Designing a nanobody against a GOLPH3/VPS74 family protein

The target is a GOLPH3/VPS74 family protein from Cellulosimicrobium cellulans.

Target sequence: MLILEDYLLLTLDDATGKAVVDSSYREQVAAGALLVELALLGRADLAGDGDGGRVGRIVVRDASPTGNGLLDEALDVVRSKEGAKPKALVGPIAKLKPAARAVASLADRGVLRREEGRVLGIFPTTRWPAADSRHEDAVRGDLWRVLVGGEQPGERTAALVAILAATGQAGRV

Starting nanobody binder, numbered sequentially along the chain: QVQLQESGGGLVQAGGSLRLSCAASGSISNFLSLTWYRQAPGKQREWVATMLGKFLELYASSVEGRFTLSRDNAKNTVYLQMNSLKPEDTAVYYCNLILGSTIYWGQGTQVTVSS

Structure prediction before any mutation:
């Protein structure tokens, strides 16, 4: 499970499969979540003093495949922007539609279910209700222990808290 | 163990500007997030802005276009530039840092915007 996938499970309404967060930010937040995961995997970073480039510019630490197609596409964008300012990454990665693709992947794996419907009887809609909520429930349990119980988070849970905080959603989940 | 110190608050007239600082006692070059929250008396804490994973800056709709994040890694400091301030921006502003597996909070700095 990607950190992005855990974020999406927490921020989709289980009964309706609709996003709780405004769609205008959803793909940008998804891009940020992929970048956080690439950084945690040791693939993407910013240049420091010993790196031979300008400090604070994009550097690829390890270009090898991650084993996940969406992460690998994001890594390709990072490679294409090596040496640029970090802000150059979010737009191109968001254009990959990582949130929409991750939701579809979760449905293909039986975690979510794809539903096609209509509003006003004629306008097509797509919804993603939970098909199996066991992983989402486990993730919510980990968040509860950290946010309410005061337990030290693991690295993955800390990253998830950071993404939820970035969208003002830590209290909703 | 990192300590956070907010500074730069104060009294300013509506339309004015302030720059808040969140200074860390140790390196923050690899933070997961640095977030500004604010809390007015009698109100719940409100998210203001986040620098996520060094790559993404997000802002609450109430401050977008007026507030800007920036960072100075050499000083282990993140800034919140607040322009076009309004009386409704009056609050104690807190910074929150997630670094590795640890969550740090500052003590807060008061911002007061008079009409």
């Amino acid at each position: 499970m990607l950190i992005l996938e855990d974020y999406l499970l927490l921020t989709l309404d289980d009964a309706t499969g609709k996003a709780v967060v405004d769609s205008s930010y959803r793909e940008q937040v998804a891009a940020g979540a992929l970048l956080v995961e690439l950084a945690l995997l040791g693939r993407a970073d910013l240049a420091g003093d010993g790196d031979g480039g300008r400090v604070g510019r994009i550097v690829v630490r390890d270009a090898s495949p991650t084993g996940n197609g969406l992460l690998d596409e994001a890594l390709d964008v990072v490679r294409s922007k090596e040496g640029a300012k970090p802000k150059a990454l979010v737009g191109p990665i968001a254009k990959l539609k990582p949130a929409a693709r991750a939701v579809a992947s979760l449905a293909d794996r039986g975690v979510l279910r794809r539903e096609e419907g209509r509003v006003l009887g004629i306008f097509p809609t797509t919804r993603w209700p939970a098909a199996d909520s066991r992983h989402e429930d486990a993730v919510r349990g980990d968040l509860w222990r950290v946010l309410v119980g005061g337990e030290q988070p693991g690295e993955r849970t800390a990253a998830l808290v950071a993404i939820l905080a970035a969208t003002g959603q830590a209290g909703r989940v | 163990q990192v300590q956070l110190q907010e500074s730069g608050g104060g009294l300013v007239q509506a339309g004015g500007s302030l720059r808040l600082s969140c200074a860390a006692s140790g390196s923050i070059s690899n933070f997961l997030s640095l977030t500004w929250y604010r809390q007015a008396p009698g109100k719940q804490r409100e998210w203001v802005a986040t620098m996520l994973g060094k790559f993404l800056e997000l802002y609450a709709s109430s401050v977008e276009g007026r507030f800007t994040l920036s960072r100075d890694n050499a000083k282990n400091t993140v800034y919140l530039q607040m322009n076009s301030l309004k009386p409704e921006d009056t609050a104690v502003y807190y910074c929150n840092l997630i670094l590795g597996s640890t969550i740090y909070w500052g003590q807060g700095t008061q911002v007061t915007v008079s009409s």

All structures and binding effects described here are computed predictions, not laboratory measurements.

1. Q: The starting binder is our first reference. Say we introduce Ile98→Phe in CDR3, where isoleucine rests against target Ala158, Val161 and Ala162. Gain, loss or no real change in predicted binding? A: A large loss. The mutant has no reliable modelled placement, perhaps because the ring is too bulky to fit against this helix.

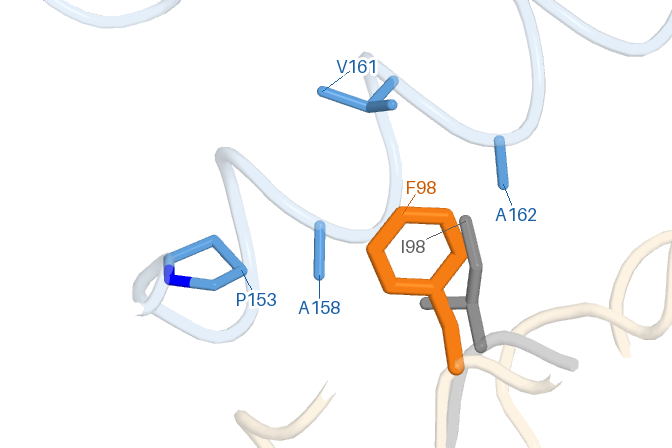
Ile98→Phe is shown with the old side chain gray, the new one orange, and target Pro153, Ala158, Val161 and Ala162 blue. Only one of the repeated predictions is pictured each time, with dashes for its possible hydrogen bonds; the text goes by what most predictions agree on, which may be fewer bonds.

2. Q: Ile98→Trp + Thr102→Arg replaces the same isoleucine and a CDR3 threonine hydrogen-bonded to target Gln152. Is predicted binding tighter, looser or the same? A: Much looser. No dependable complex emerges. Crowding at position 98 is again plausible, though the arginine may contribute.

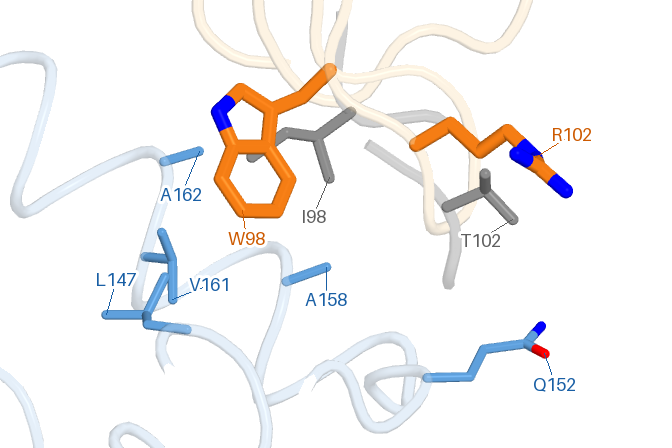
Ile98→Trp + Thr102→Arg is shown with target Gln152, Ala158, Val161 and Ala162.

3. Q: In CDR1, Leu32 contacts target Ala158 and Ala159, and Ser33 meets target Ala162. After Leu32→Phe + Ser33→Asp, is the binder predicted to attach better? A: No, far less well. Its placement is uncertain. This alanine-rich surface may reject the extra bulk, the charge or both.

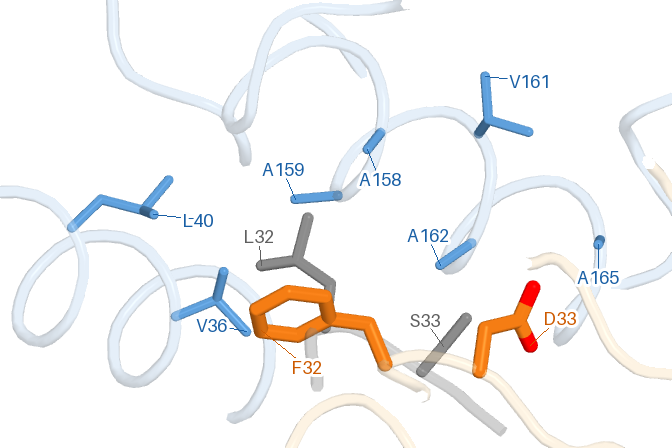
Leu32→Phe + Ser33→Asp is shown with target Ala158, Ala159 and Ala162.

4. Q: Glu57 in CDR2 has no consistent target contact. What is the expected binding outcome of Glu57→Ser? A: Probably unchanged binding. Serine finds no steady partner either, which may explain the indifference. The reference keeps Glu57.

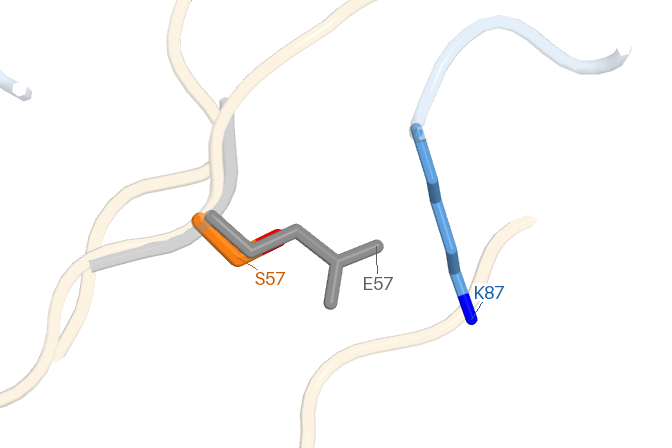
Glu57→Ser is shown with target Lys87.

5. Q: Thr50 in CDR2 sits against target Ala166. Is Thr50→Tyr predicted to be affinity-enhancing, affinity-reducing or affinity-neutral? A: Strongly affinity-reducing. The mutant cannot be placed reliably, suggesting too little room here for an aromatic ring.

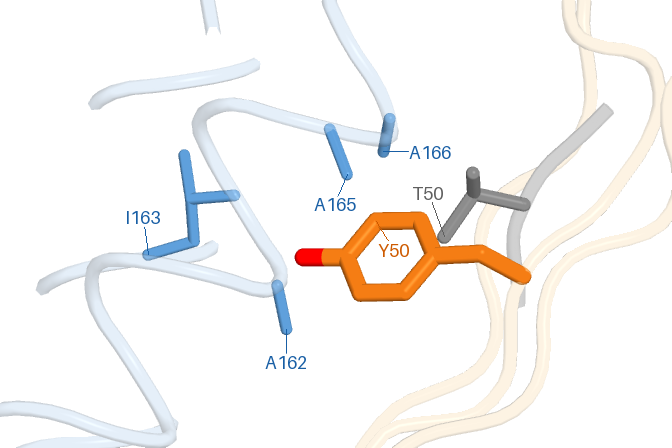
Thr50→Tyr is shown with target Ala162, Ile163, Ala165 and Ala166.

6. Q: Say we introduce Thr102→Gly, where threonine hydrogen-bonds to target Gln152. Gain, loss or no real change in predicted binding? A: A gain, and this mutant becomes the reference. Gly102 only grazes target Pro153, while binder Trp47, in the framework, loses its hydrogen bond to the backbone of target Ala165 and its contacts with target Thr167 and Gly168. The contacts do not explain the gain; glycine may let CDR3 bend more comfortably.

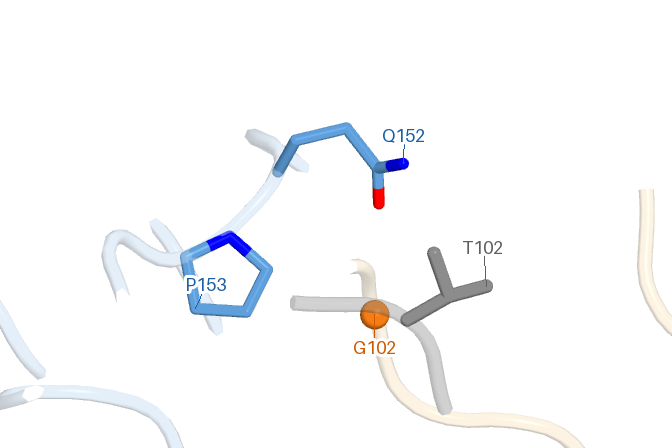
Thr102→Gly is shown with target Gln152 and Pro153.

7. Q: Phe55→His changes a CDR2 ring that lies among target Leu35, Leu46, Pro86 and Leu89 in the starting complex. Is predicted binding tighter, looser or the same? A: Much looser. No trustworthy arrangement is found. The smaller, more polar histidine probably suits this hydrophobic patch poorly.

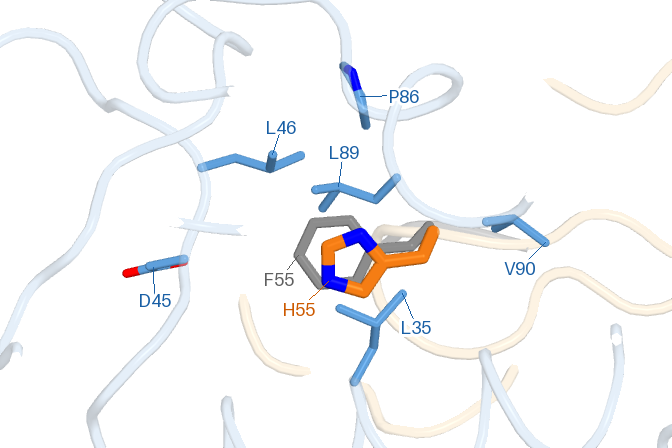
Phe55→His is overlaid on the earlier design's pose, with target Leu35, Leu46, Pro86 and Leu89.

8. Q: Leu58 in CDR2 touches target Tyr25 and Ala166. After Leu58→Thr, is the binder predicted to attach better? A: Yes, and Thr58 joins Gly102 in the reference. Threonine keeps the contact with target Tyr25 and hydrogen-bonds to the backbone of target Ala166, which leucine's side chain cannot do. Binder Trp47 also recovers its lost interactions. These gains seem to outweigh the loss of binder Lys54's salt bridge to target Asp45, and of contacts from binder Leu52 and Phe55 to target Val36 and Leu46, respectively.

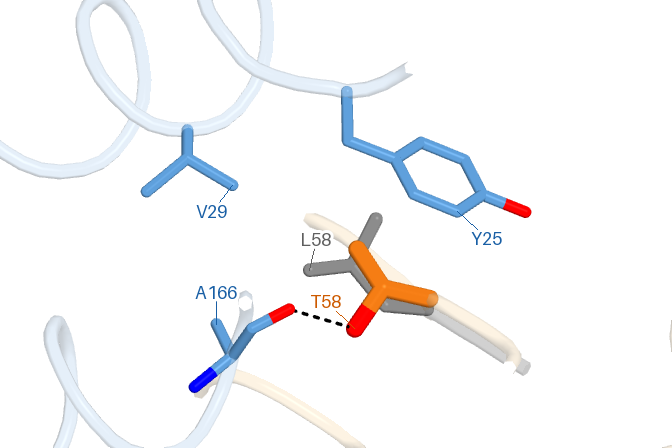
Leu58→Thr is shown with target Tyr25, Val29 and Ala166.

9. Q: Say we introduce Thr35→Arg + Gly100→Val. Thr35 in CDR1 brushes target Ala165, and Gly100 in CDR3 brushes target Pro153 and Ala158. Gain, loss or no real change in predicted binding? A: A large loss. The modelled complex is unreliable. Either larger side chain might disturb the fit, and their effects cannot be separated.

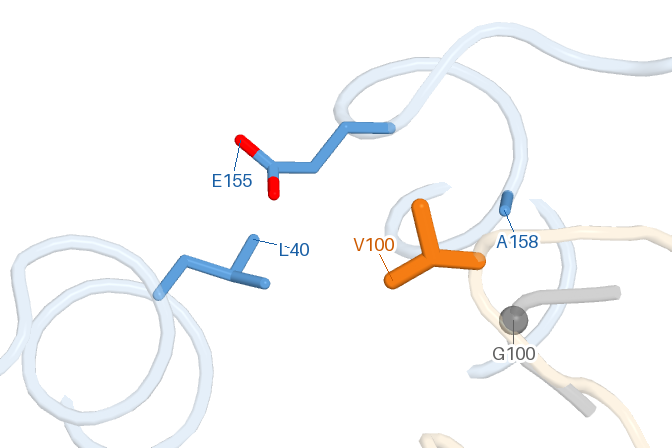
Gly100→Val is shown with target Leu40, Glu155 and Ala158.

10. Q: Binder Lys54 now contacts target Leu46 and Pro86, while binder Phe55 contacts target Leu35 and Pro86. With Lys54→Leu + Phe55→Arg, is predicted binding tighter, looser or the same? A: Much looser. Leu54 reaches target Leu35, Ala39, Asp45 and Leu46, but Arg55 only skims target Leu46 and Pro86. Binder Leu56 shifts from target Gln28 and Val29 to Pro86 and Lys87, and binder Leu52 loses target Ile163. Trading the ring for a charge is a plausible cause, though neither mutation is tested alone.

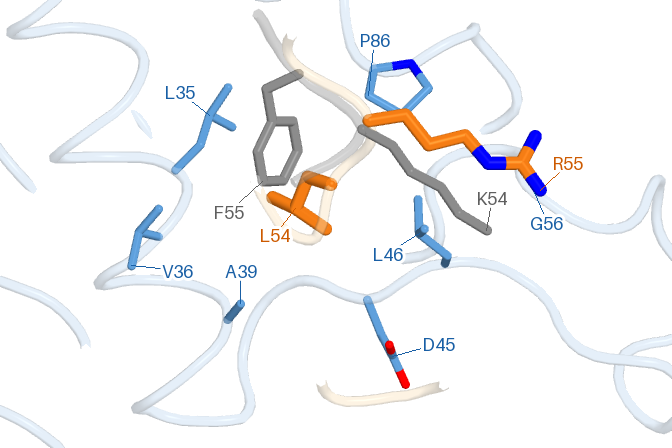
Lys54→Leu + Phe55→Arg is shown with target Leu35, Ala39, Asp45, Leu46 and Pro86.

11. Q: Binder Thr58 touches target Tyr25 and hydrogen-bonds to the backbone of target Ala166. After Thr58→Phe, is the binder predicted to attach better? A: No, less well. The ring spreads over target Tyr25, Gln28, Val29 and Ala166, while binder Leu56 loses target Gln28 and Val29. Binder Lys54 regains its salt bridge, but the gains apparently cannot offset losing threonine's hydrogen bond and a neighbour's contacts.

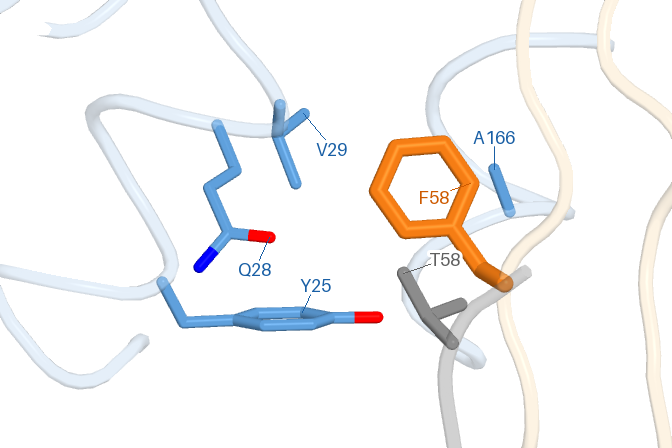
Thr58→Phe is shown with target Tyr25, Gln28, Val29 and Ala166.

12. Q: Binder Thr35 lightly touches target Ala165, and binder Phe55 rests on target Leu35 and Pro86. What is the expected outcome of Thr35→Trp + Phe55→Met? A: Probably greatly diminished binding. The mutant finds no convincing position. Tryptophan may crowd the interface, or flexible methionine may substitute poorly for a flat ring.

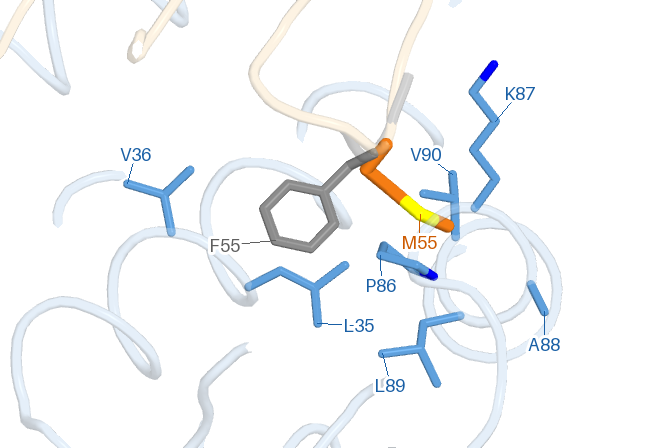
Phe55→Met is overlaid on the earlier design's pose, with target Leu35, Pro86, Leu89 and Val90.

13. Q: Binder Ser33 lies against target Ala162. Is Ser33→Thr predicted to be affinity-enhancing, affinity-reducing or affinity-neutral? A: Strongly affinity-reducing. Threonine touches the same alanine, so the contacts offer no explanation. The site may be too tight for even one more methyl group.

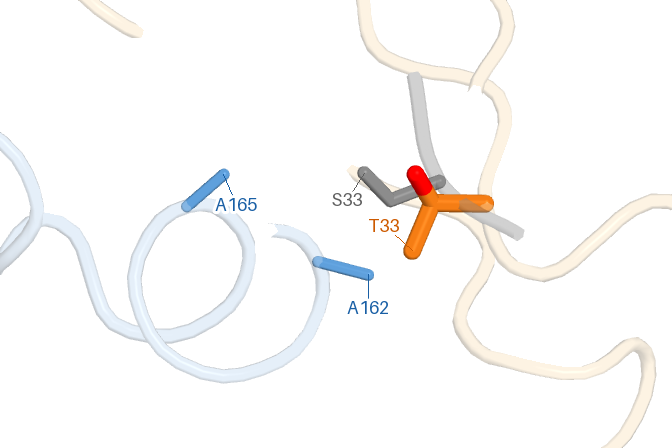
Ser33→Thr is shown with target Ala162 and Ala165.

14. Q: Say we introduce Ile103→Glu in CDR3, where isoleucine grazes target Val146, Leu147 and Val161. Gain, loss or no real change in predicted binding? A: A loss. Glutamate keeps only a faint contact with target Leu147, and its charge probably sits poorly beside these nonpolar side chains.

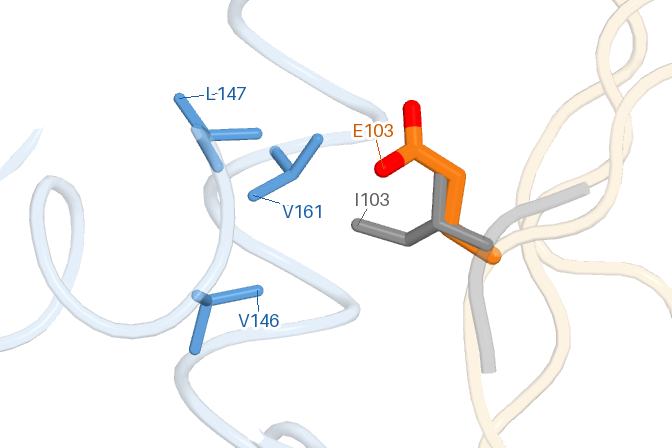
Ile103→Glu is shown with target Val146, Leu147 and Val161.

15. Q: Phe55→Ser + Ile103→Glu replaces that isoleucine along with the ring touching target Leu35 and Pro86. Is predicted binding tighter, looser or the same? A: Much looser. No reliable complex results. The drop exceeds that of Ile103→Glu alone, suggesting that removing the ring carries its own cost.

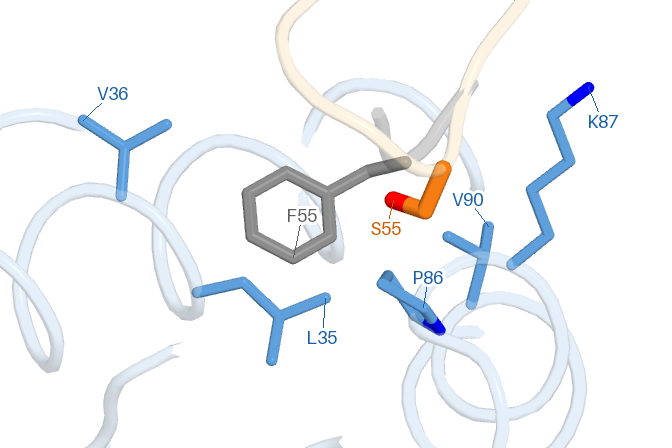
Phe55→Ser is overlaid on the earlier design's pose, with target Leu35, Pro86 and Val90.

16. Q: After Ser33→Tyr, replacing the serine against target Ala162, is the binder predicted to attach better? A: No, far less well. Its position becomes uncertain. Together with the threonine and aspartate mutants, this suggests that the site needs a very small side chain.

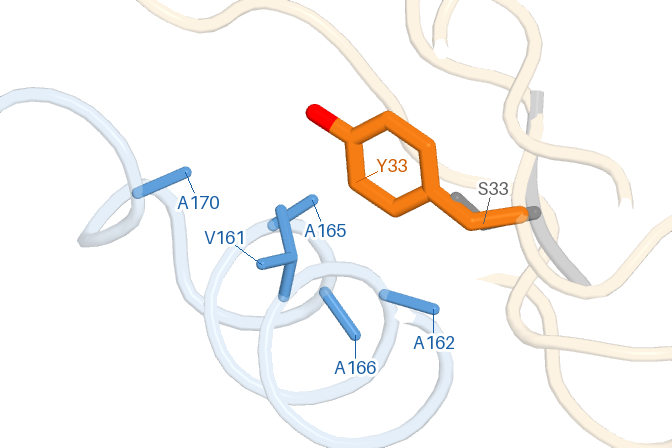
Ser33→Tyr is overlaid on the earlier design's pose, with target Val161, Ala162, Ala165 and Ala166.

17. Q: What is the expected outcome of Ile103→Asp, where isoleucine lightly contacts target Val146, Leu147 and Val161? A: Probably diminished binding. Aspartate makes no lasting contact with the target. As with glutamate, an acid seems mismatched to this hydrophobic edge.

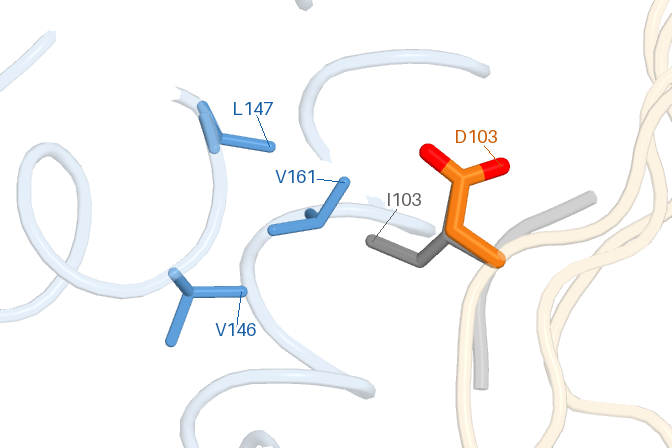
Ile103→Asp is shown with target Val146, Leu147 and Val161.

18. Q: Binder Gly100 skims target Pro153 and Ala158, and binder Ser101 makes a backbone hydrogen bond to target Gln152. Is Gly100→Arg + Ser101→Asn predicted to be affinity-enhancing, affinity-reducing or affinity-neutral? A: Affinity-enhancing, and both mutations enter the reference. Arg100 lies against target Leu40 and Glu155, forming a salt bridge with the latter, while Asn101 keeps the backbone bond. Binder Phe55 adds contacts with target Gly32 and Val90. The salt bridge plausibly helps, but the credit belongs to the pair.

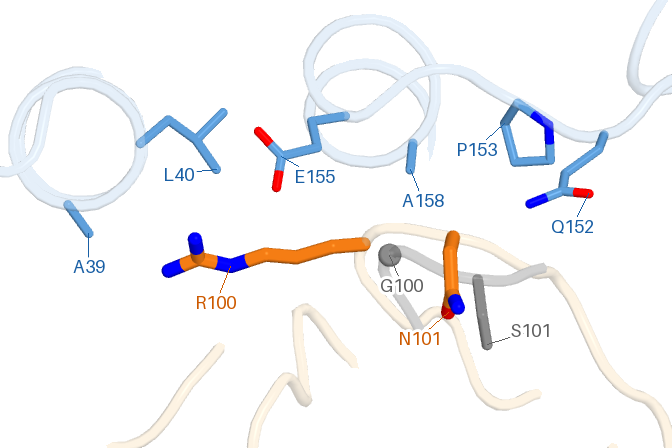
Gly100→Arg + Ser101→Asn is shown with target Leu40, Gln152, Pro153 and Glu155.

The best design carries Leu58→Thr + Gly100→Arg + Ser101→Asn + Thr102→Gly. Its interface is modelled with confidence, and it is predicted to bind far better than the starting nanobody.

Final sequence: QVQLQESGGGLVQAGGSLRLSCAASGSISNFLSLTWYRQAPGKQREWVATMLGKFLETYASSVEGRFTLSRDNAKNTVYLQMNSLKPEDTAVYYCNLILRNGIYWGQGTQVTVSS

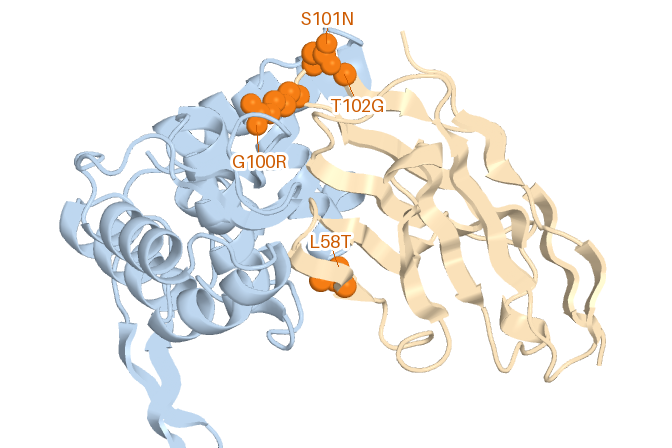
The final complex is shown with the target pale blue, the binder pale orange and the side chains that differ from the start as orange spheres.

The predictions favor a close, largely nonpolar fit against the target helix spanning Ala158 to Ala166, supplied by binder Leu32, Ser33, Thr50, Leu52 and Ile98. Small side chains suit positions 33 and 50, and isoleucine suits 98 and 103. Binder Phe55 offers an aromatic ring to the patch around target Leu35, Pro86 and Val90, flanked by binder Lys54 and Leu56.

They also favor well-placed polar groups. Binder Trp47, Thr50 and Thr58 hydrogen-bond to the target backbone at Ala165 and Ala166, and threonine at 58 fares better than leucine or phenylalanine. In CDR3, the preferred combination is Gly102 with the Arg100 and Asn101 pair, which reaches target Glu155 and Gln152. The predictions argue against enlarging binder Ser33, putting aromatic rings at 50 or 98, replacing Phe55, or placing an acid at 103.